The starting design is a 75-residue minibinder against the endoribonuclease YbeY from Halorhodospira halophila, and the model finds no convincing way to seat it on the target. All structures here are computed, and the effects on binding are predictions from those modelled interfaces, not measurements.

Target sequence: MSELELAFQHVAGASAPEAERVQAWLEPVFEAHGRGGELTVRIVDEDESRALNRDYRGRDKPTNVLSFPCELPPGLPAEAAQILGDLVVCAPVVAREAAEQGKPEADHWAHMLVHGALHLLGYDHEDPAQAERMEAEERRILAALGVPDPYQER

Starting binder: SLMEELNEYDQYVLYRFAKITGMTPEEFFEKMVEYVKSGFKDEEIYYELTSKLSERDRIILQVMLNYIEQLLKRR

Here is the predicted structure of the unmutated complex.
Amino acid sequence: MSELELAFQHVAGASAPEAERVQAWLEPVFEAHGRGGELTVRIVDEDESRALNRDYRGRDKPTNVLSFPCELPPGLPAEAAQILGDLVVCAPVVAREAAEQGKPEADHWAHMLVHGALHLLGYDHEDPAQAERMEAEERRILAALGVPDPYQER
Amino acid sequence: SLMEELNEYDQYVLYRFAKITGMTPEEFFEKMVEYVKSGFKDEEIYYELTSKLSERDRIILQVMLNYIEQLLKRR
Repeated sequence: MSELELAFQHVAGASAPEAERVQAWLEPVFEAHGRGGELTVRIVDEDESRALNRDYRGRDKPTNVLSFPCELPPGLPAEAAQILGDLVVCAPVVAREAAEQGKPEADHWAHMLVHGALHLLGYDHEDPAQAERMEAEERRILAALGVPDPYQER
Repeated sequence: SLMEELNEYDQYVLYRFAKITGMTPEEFFEKMVEYVKSGFKDEEIYYELTSKLSERDRIILQVMLNYIEQLLKRR
């Protein structure tokens, strides 16, 4: 079985789930895709999220999750081949979106982390067909986690 | 600049390493270039780059140092 190793970084003052819970939400994503390895999750505030979103996505505002898939050159040592990439999650945005959508904050955390992890695995939502495939995978994984379908009408 | 020639992942990882070590990304990168120019021999710079990094982050750092070496040879 593939094993996921999580490096968890939490900016002081940001409210976020414990690393063990984040691990539990992310493991099924990578197990479903036969992937193991090392993943870094960094929990940030709005100022840091805004700066990263501006610098790497051209959008001067905070966002819920940013995904940085590993792009190391080929021919690397076997140890480097196990690096999956990084997720950056803005805790205040997740909390605000959950409140706006009328859902438990934990459910929204699970969705954002699954969403970000699928991006690390190469999923995208640039057109309707890609979005449909990604959303279907999100629903399937979240259902296995006991999280209600995030795309279902209230 | 040479830093801008890094891909997006490498630029973000540089940012993260800088945060871990208490430097700006520019400062961290300059020390990486200095270390490469020393022929990978400046023990003080190597300690400053690596002392707070995990074993896996040191592997990533070494890959980036090798890539910087290749970029410098092309210039």

Each design alters the best binder so far, called the reference, and is compared with it.

## Design 1: Val13

V13K leaves predicted affinity about the same. A small hydrophobic side chain in the binder's first helix becomes long and positively charged, but neither version docks reliably, so there are no contacts to compare. The starting design remains the reference.

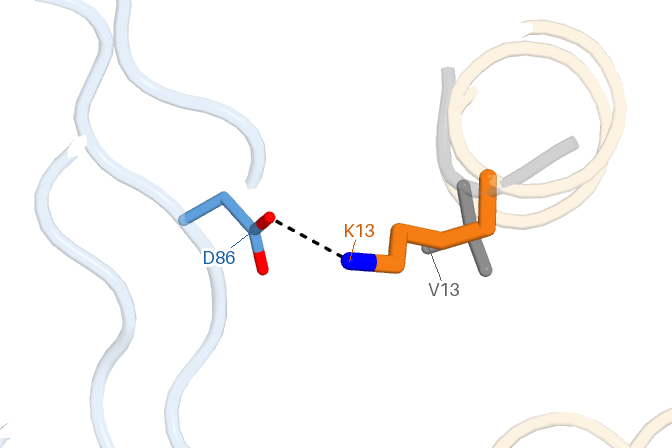
V13K near target Asp86, with the old side chain in gray, the new one in orange and the target in blue. Dashes in these pictures mark polar contacts in a single prediction; the text counts only contacts that most of the models share.

## Design 2: Arg56 and Asn66

R56I and N66A, both in the fourth helix, raise predicted affinity. The binder now has a defined pose: Ile56 rests against Glu5, Ala7 and Glu38 on the target's strands, while Ala66 grazes target Leu76 and Pro77. Isoleucine may suit the small alanine and the glutamates' carbon stems, though either change could be responsible. Both carry forward into the new reference.

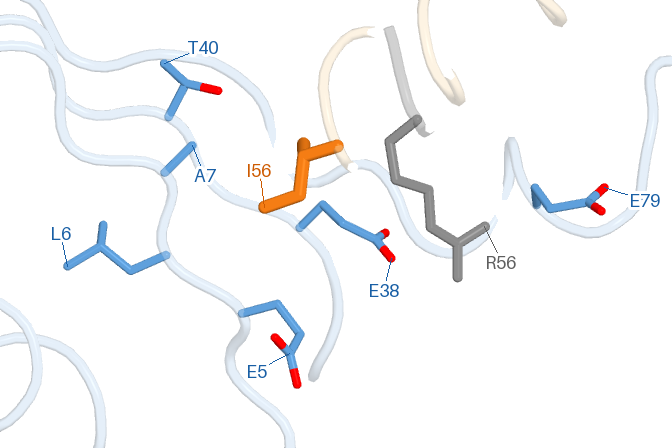
R56I beside target Glu5, Ala7 and Glu38.

## Design 3: Asn7 and Val13

N7Y with V13Q is predicted to be very harmful. In the reference, Asn7 hydrogen-bonds from a binder loop to the backbone of target Glu71, and Val13 brushes target Asp86. The variant has no dependable pose. A bulky tyrosine might not reproduce asparagine's short-range bond, but the two effects cannot be separated.

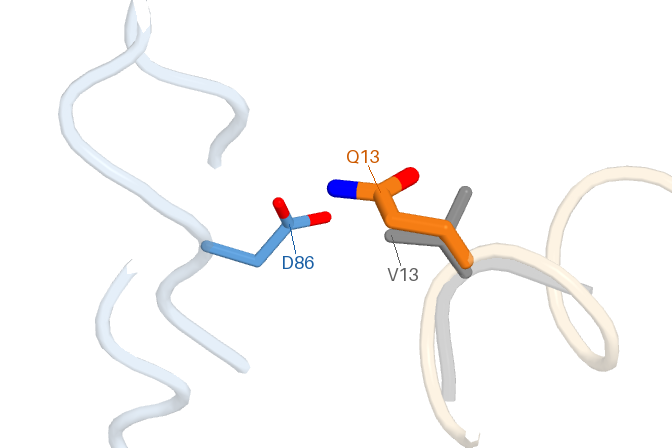
V13Q near target Asp86, overlaid on the reference pose.

## Design 4: Tyr12 and Asp57

With Y12V and D57Q, predicted affinity is much lower. Tyr12, in the first helix, lies against target Leu52, Phe68, Asp86 and Val88, and Asp57, in the fourth, hydrogen-bonds to target Gln9. The variant no longer docks clearly. Valine is probably too small for that largely hydrophobic patch, and glutamine alters both reach and charge at 57.

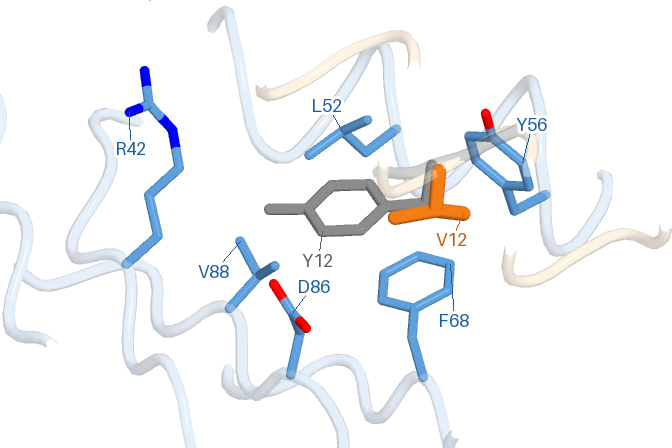
Y12V overlaid on the reference pose, among target Leu52, Phe68, Asp86 and Val88.

## Design 5: Tyr12 and Tyr67

Y12R plus Y67F also lowers predicted affinity sharply, leaving the pose uncertain. Arginine brings a flexible, charged chain to the patch that Tyr12 covered with a flat ring, plausibly a poor exchange. Tyr67, which leans on target Pro73, loses only its hydroxyl, though its share of the loss is unknown.

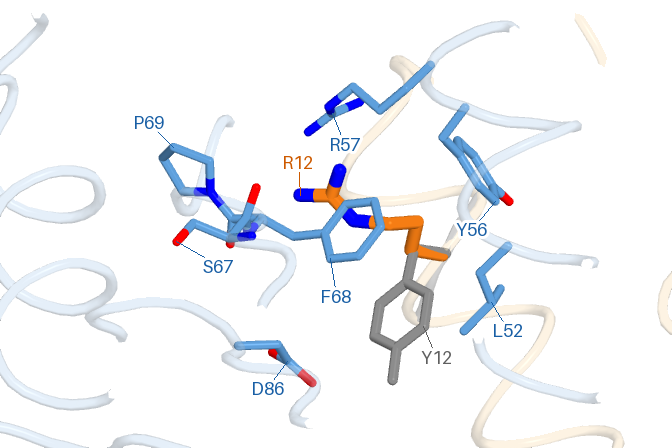
Y12R overlaid on the reference pose, near target Leu52, Tyr56, Phe68 and Asp86.

## Design 6: Tyr9 and Asp57

The pairing of Y9F and D57N is predicted to be harmful. Tyr9 normally nestles against target Phe68, Pro69, Cys70 and Gly85, while Asp57 bonds to target Gln9. Both changes roughly preserve shape, yet the pose becomes unreliable, suggesting that the tyrosine's hydroxyl, the aspartate's charge or both matter.

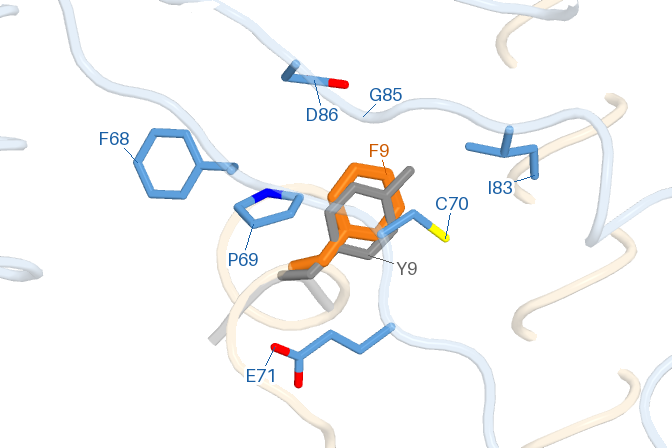
Y9F beside target Phe68, Pro69, Cys70, Gly85 and Asp86.

## Design 7: Tyr9 and Arg16

Predicted affinity falls steeply with Y9H and R16H. In the reference, Arg16 reaches from the first helix across target Gln9 and Thr40 and forms a salt bridge with target Asp86. Histidine is shorter and mostly neutral, and at position 9 it offers a smaller, more polar ring. Either could explain why no clear pose survives.

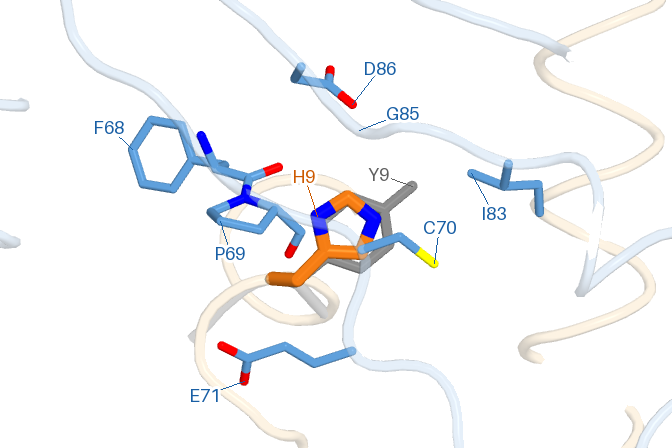
Y9H overlaid on the reference pose, near target Phe68, Pro69, Cys70 and Gly85.

## Design 8: Leu2

L2I is predicted to be harmless, with no real gain either. Neither leucine nor its isomer makes lasting contact with the target from this loop at the binder's N-terminus. The reference keeps Leu2.

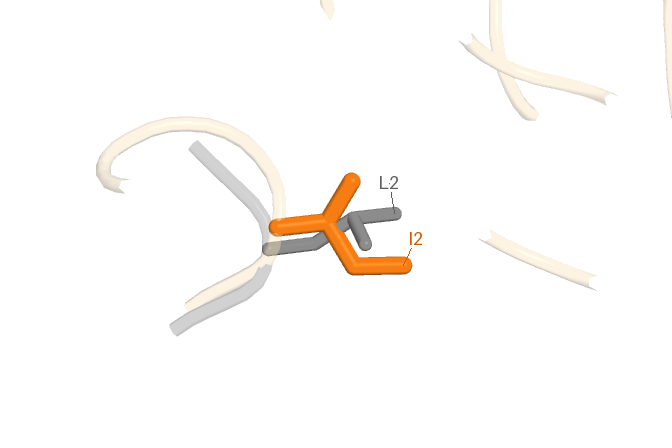
L2I, with no target residue close enough to draw.

## Design 9: Asn7 and Lys19

Combining N7Y and K19Y makes predicted affinity far lower. Lys19, in the first helix, sits close to target Arg42, so removing its positive charge could ease repulsion. But Asn7, with its bond to the target's Glu71 backbone, goes too, and the variant finds no settled pose. N7Y has now featured in two large losses, which makes it a suspect without isolating it.

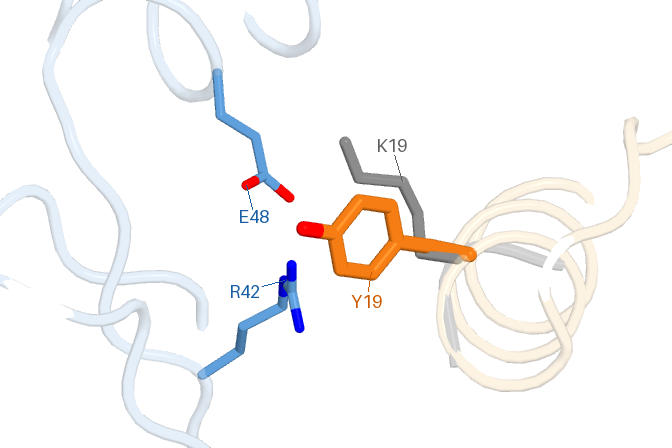
K19Y overlaid on the reference pose, near target Arg42 and Glu48.

## Design 10: Gln70

Q70I is predicted to be helpful. Near the end of the fourth helix, Gln70 touches target Leu76, whereas Ile70 meets neighbouring Gly75. This target loop is rich in proline and other nonpolar residues, so a hydrophobic side chain may suit it better than an amide. This design becomes the reference.

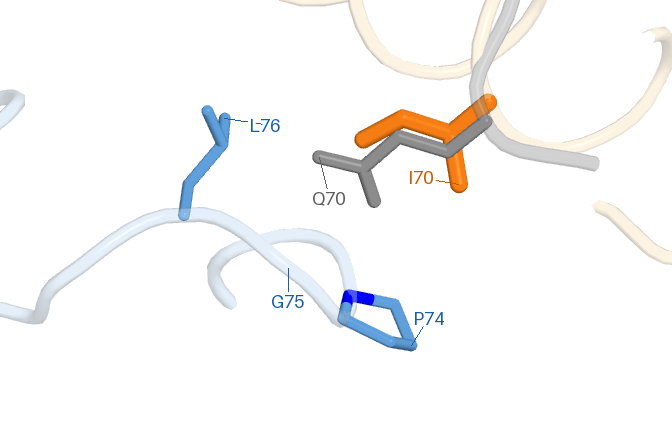
Q70I beside target Pro74, Gly75 and Leu76.

## Design 11: Asp57

On its own, D57H gives much lower predicted affinity. Aspartate's hydrogen bond to target Gln9 gives way to an interface the model cannot place with confidence. Together with the glutamine and asparagine variants, this suggests that the site prefers a short, negatively charged hydrogen-bond acceptor.

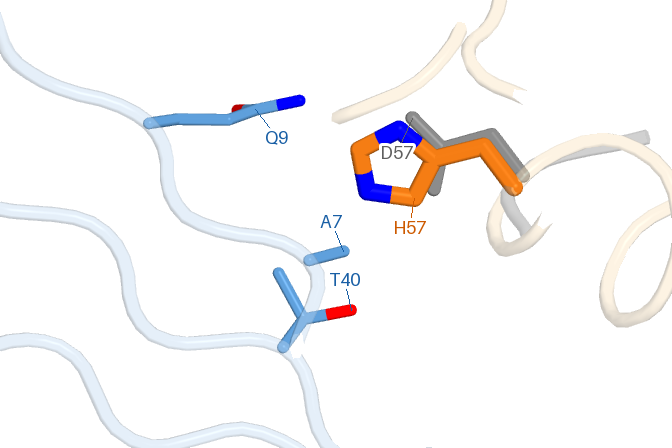
D57H near target Ala7, Gln9 and Thr40.

## Design 12: Val63

Predicted affinity is lower with V63Y. From the fourth helix, Val63 contacts target Ile83; tyrosine keeps that contact and adds target Ala80. The extra contact does not explain the loss, although the large ring may fit awkwardly in a space suited to valine.

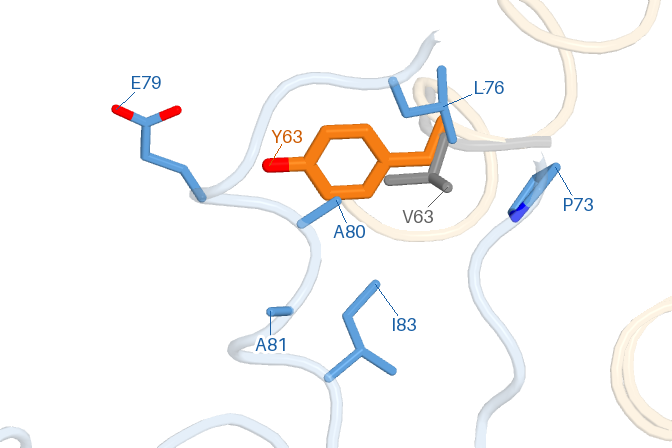
V63Y near target Glu79, Ala80 and Ile83.

## Design 13: Val13 and Arg16

V13I together with R16P is predicted to be severely harmful, and the binder loses its defined pose. Val13 only skims target Asp86, but Arg16 forms a salt bridge to it and lies along target Gln9, Thr40 and Arg42. Proline cannot make that bridge and tends to break helices, so it is the likelier cause.

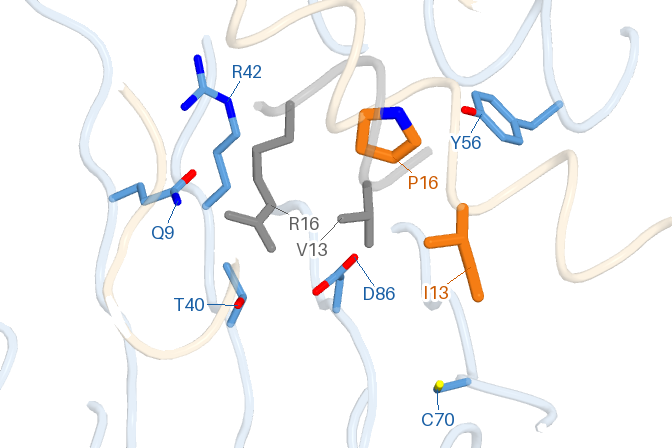
R16P and V13I near target Gln9, Thr40, Arg42 and Asp86.

## Design 14: Tyr12

Y12F lowers predicted affinity. Phenylalanine retains the contacts with target Leu52, Phe68, Asp86 and Val88 and the backbone hydrogen bond involving target Tyr56, and it now presses against Tyr56 too. Elsewhere, binder Asn7 gains packing with target Glu71, while binder Tyr9 loses a hydrogen bond to target Asp86. The missing hydroxyl seems to matter, though these small shifts do not establish why.

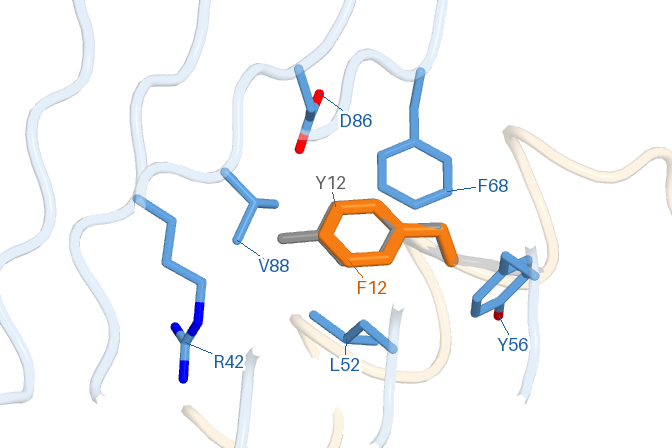
Y12F among target Leu52, Tyr56, Phe68, Asp86 and Val88.

## Design 15: Gln11 and Ile59

Q11R and I59K make predicted affinity much higher. Position 11, in the first helix, has only glancing contact with target Tyr56 before and after. In the fourth helix, Ile59 hardly reaches target Glu38, whereas Lys59 forms salt bridges with both Glu5 and Glu38. That charge pairing is the likely source of the gain, although it is not tested alone. The gain comes even though binder Tyr9 loses its bond to target Asp86. The reference takes on both changes.

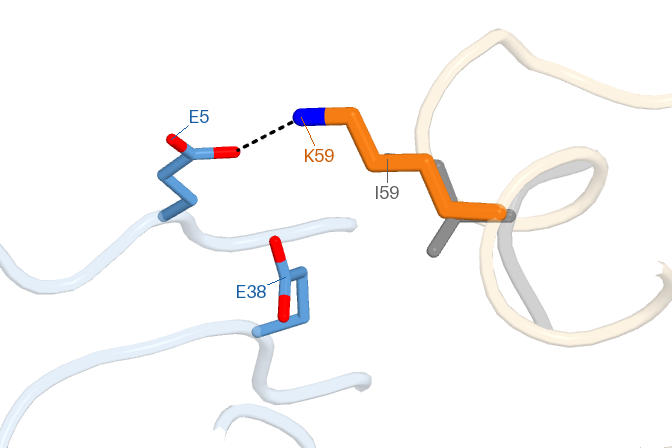
I59K beside target Glu5 and Glu38.

## Design 16: Asp10

With D10A, predicted affinity is higher. Neither residue contacts the target consistently, but binder Tyr9 and Tyr67 now reach target Leu72, and binder Val63 meets target Glu79. The benefit is probably indirect: alanine may steady the first helix, or it may help to shed a negative charge near an acidic target. D10A joins the reference.

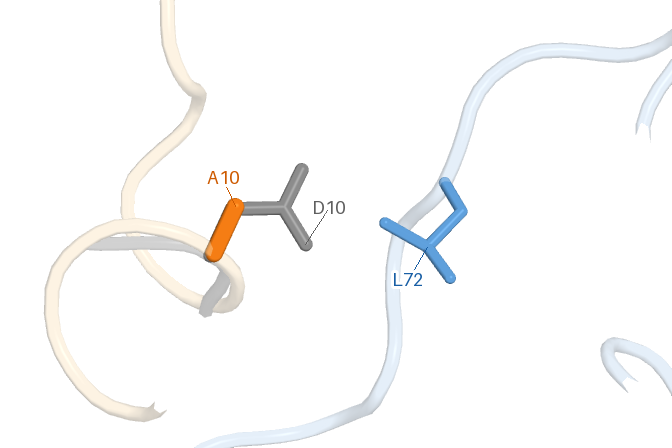
D10A near target Leu72.

## Design 17: Val13 and Ile56

V13Q with I56R is predicted to be very harmful. Gln13 turns valine's faint contact with target Asp86 into a hydrogen bond, and Arg56 gains a salt bridge to target Glu38 while keeping contact with Ala7. However, position 56 no longer touches target Glu5, binder Tyr9 leaves target Phe68, and binder Arg16 leaves target Gln9 and Thr40. The new polar bonds apparently fail to repay the lost packing. Neither change is kept.

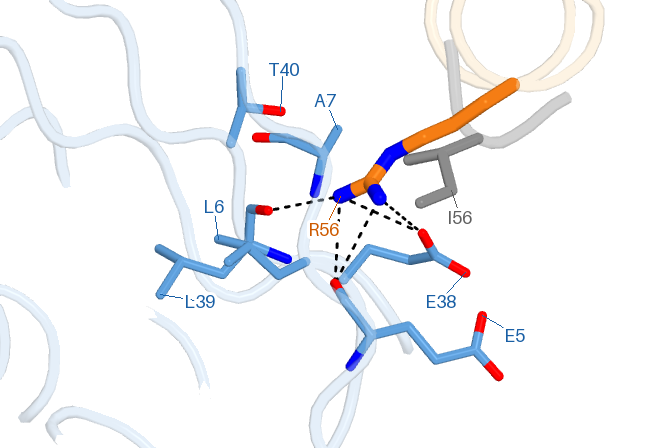
I56R beside target Glu5, Ala7 and Glu38.

## What the predictions favor

Design 16 is the best overall, carrying D10A, Q11R, R56I, I59K, N66A and Q70I. It has a confidently modelled interface and far higher predicted affinity than the start.

Final binder: SLMEELNEYARYVLYRFAKITGMTPEEFFEKMVEYVKSGFKDEEIYYELTSKLSEIDRKILQVMLAYIEILLKRR

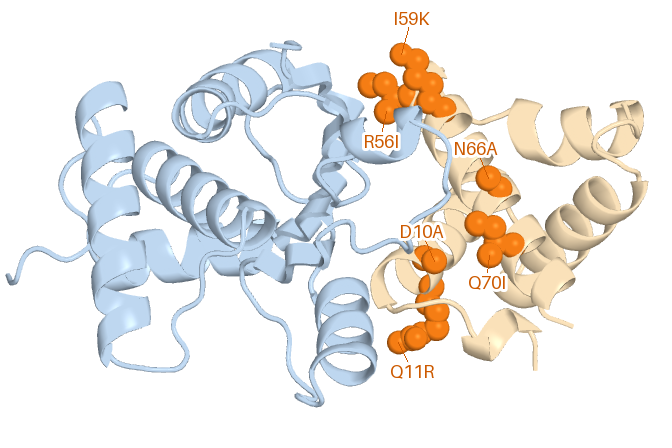
The final complex, with the target in pale blue, the binder in pale orange and side chains that differ from the start as orange spheres.

Along the binder's first helix, the predictions favor tyrosines at 9 and 12 around target Phe68, arginine at 16 to pair with target Asp86, and alanine over aspartate at 10. Just ahead of the helix, Asn7 bonds to the target's backbone. Binder Glu8 and Tyr15, never varied, add a salt bridge to target Arg57 and a hydrogen bond to target Glu48, respectively.

Where the fourth helix meets the target's strands, the preferred combination is isoleucine at 56, aspartate at 57 for target Gln9, and lysine at 59 for target Glu5 and Glu38. Further along, binder Ile60, Val63, Ala66, Tyr67 and Ile70 present a mostly nonpolar face to the target stretch from Leu72 to Ile83.

The clearest things to avoid, each predicted to be harmful on its own, are histidine at 57, a bulky ring at 63 and removal of the Tyr12 hydroxyl. Replacing Asn7, Tyr9 or Arg16, or adding polar bonds at 13 and 56 at the expense of packing, also looks risky, though that evidence comes from paired changes.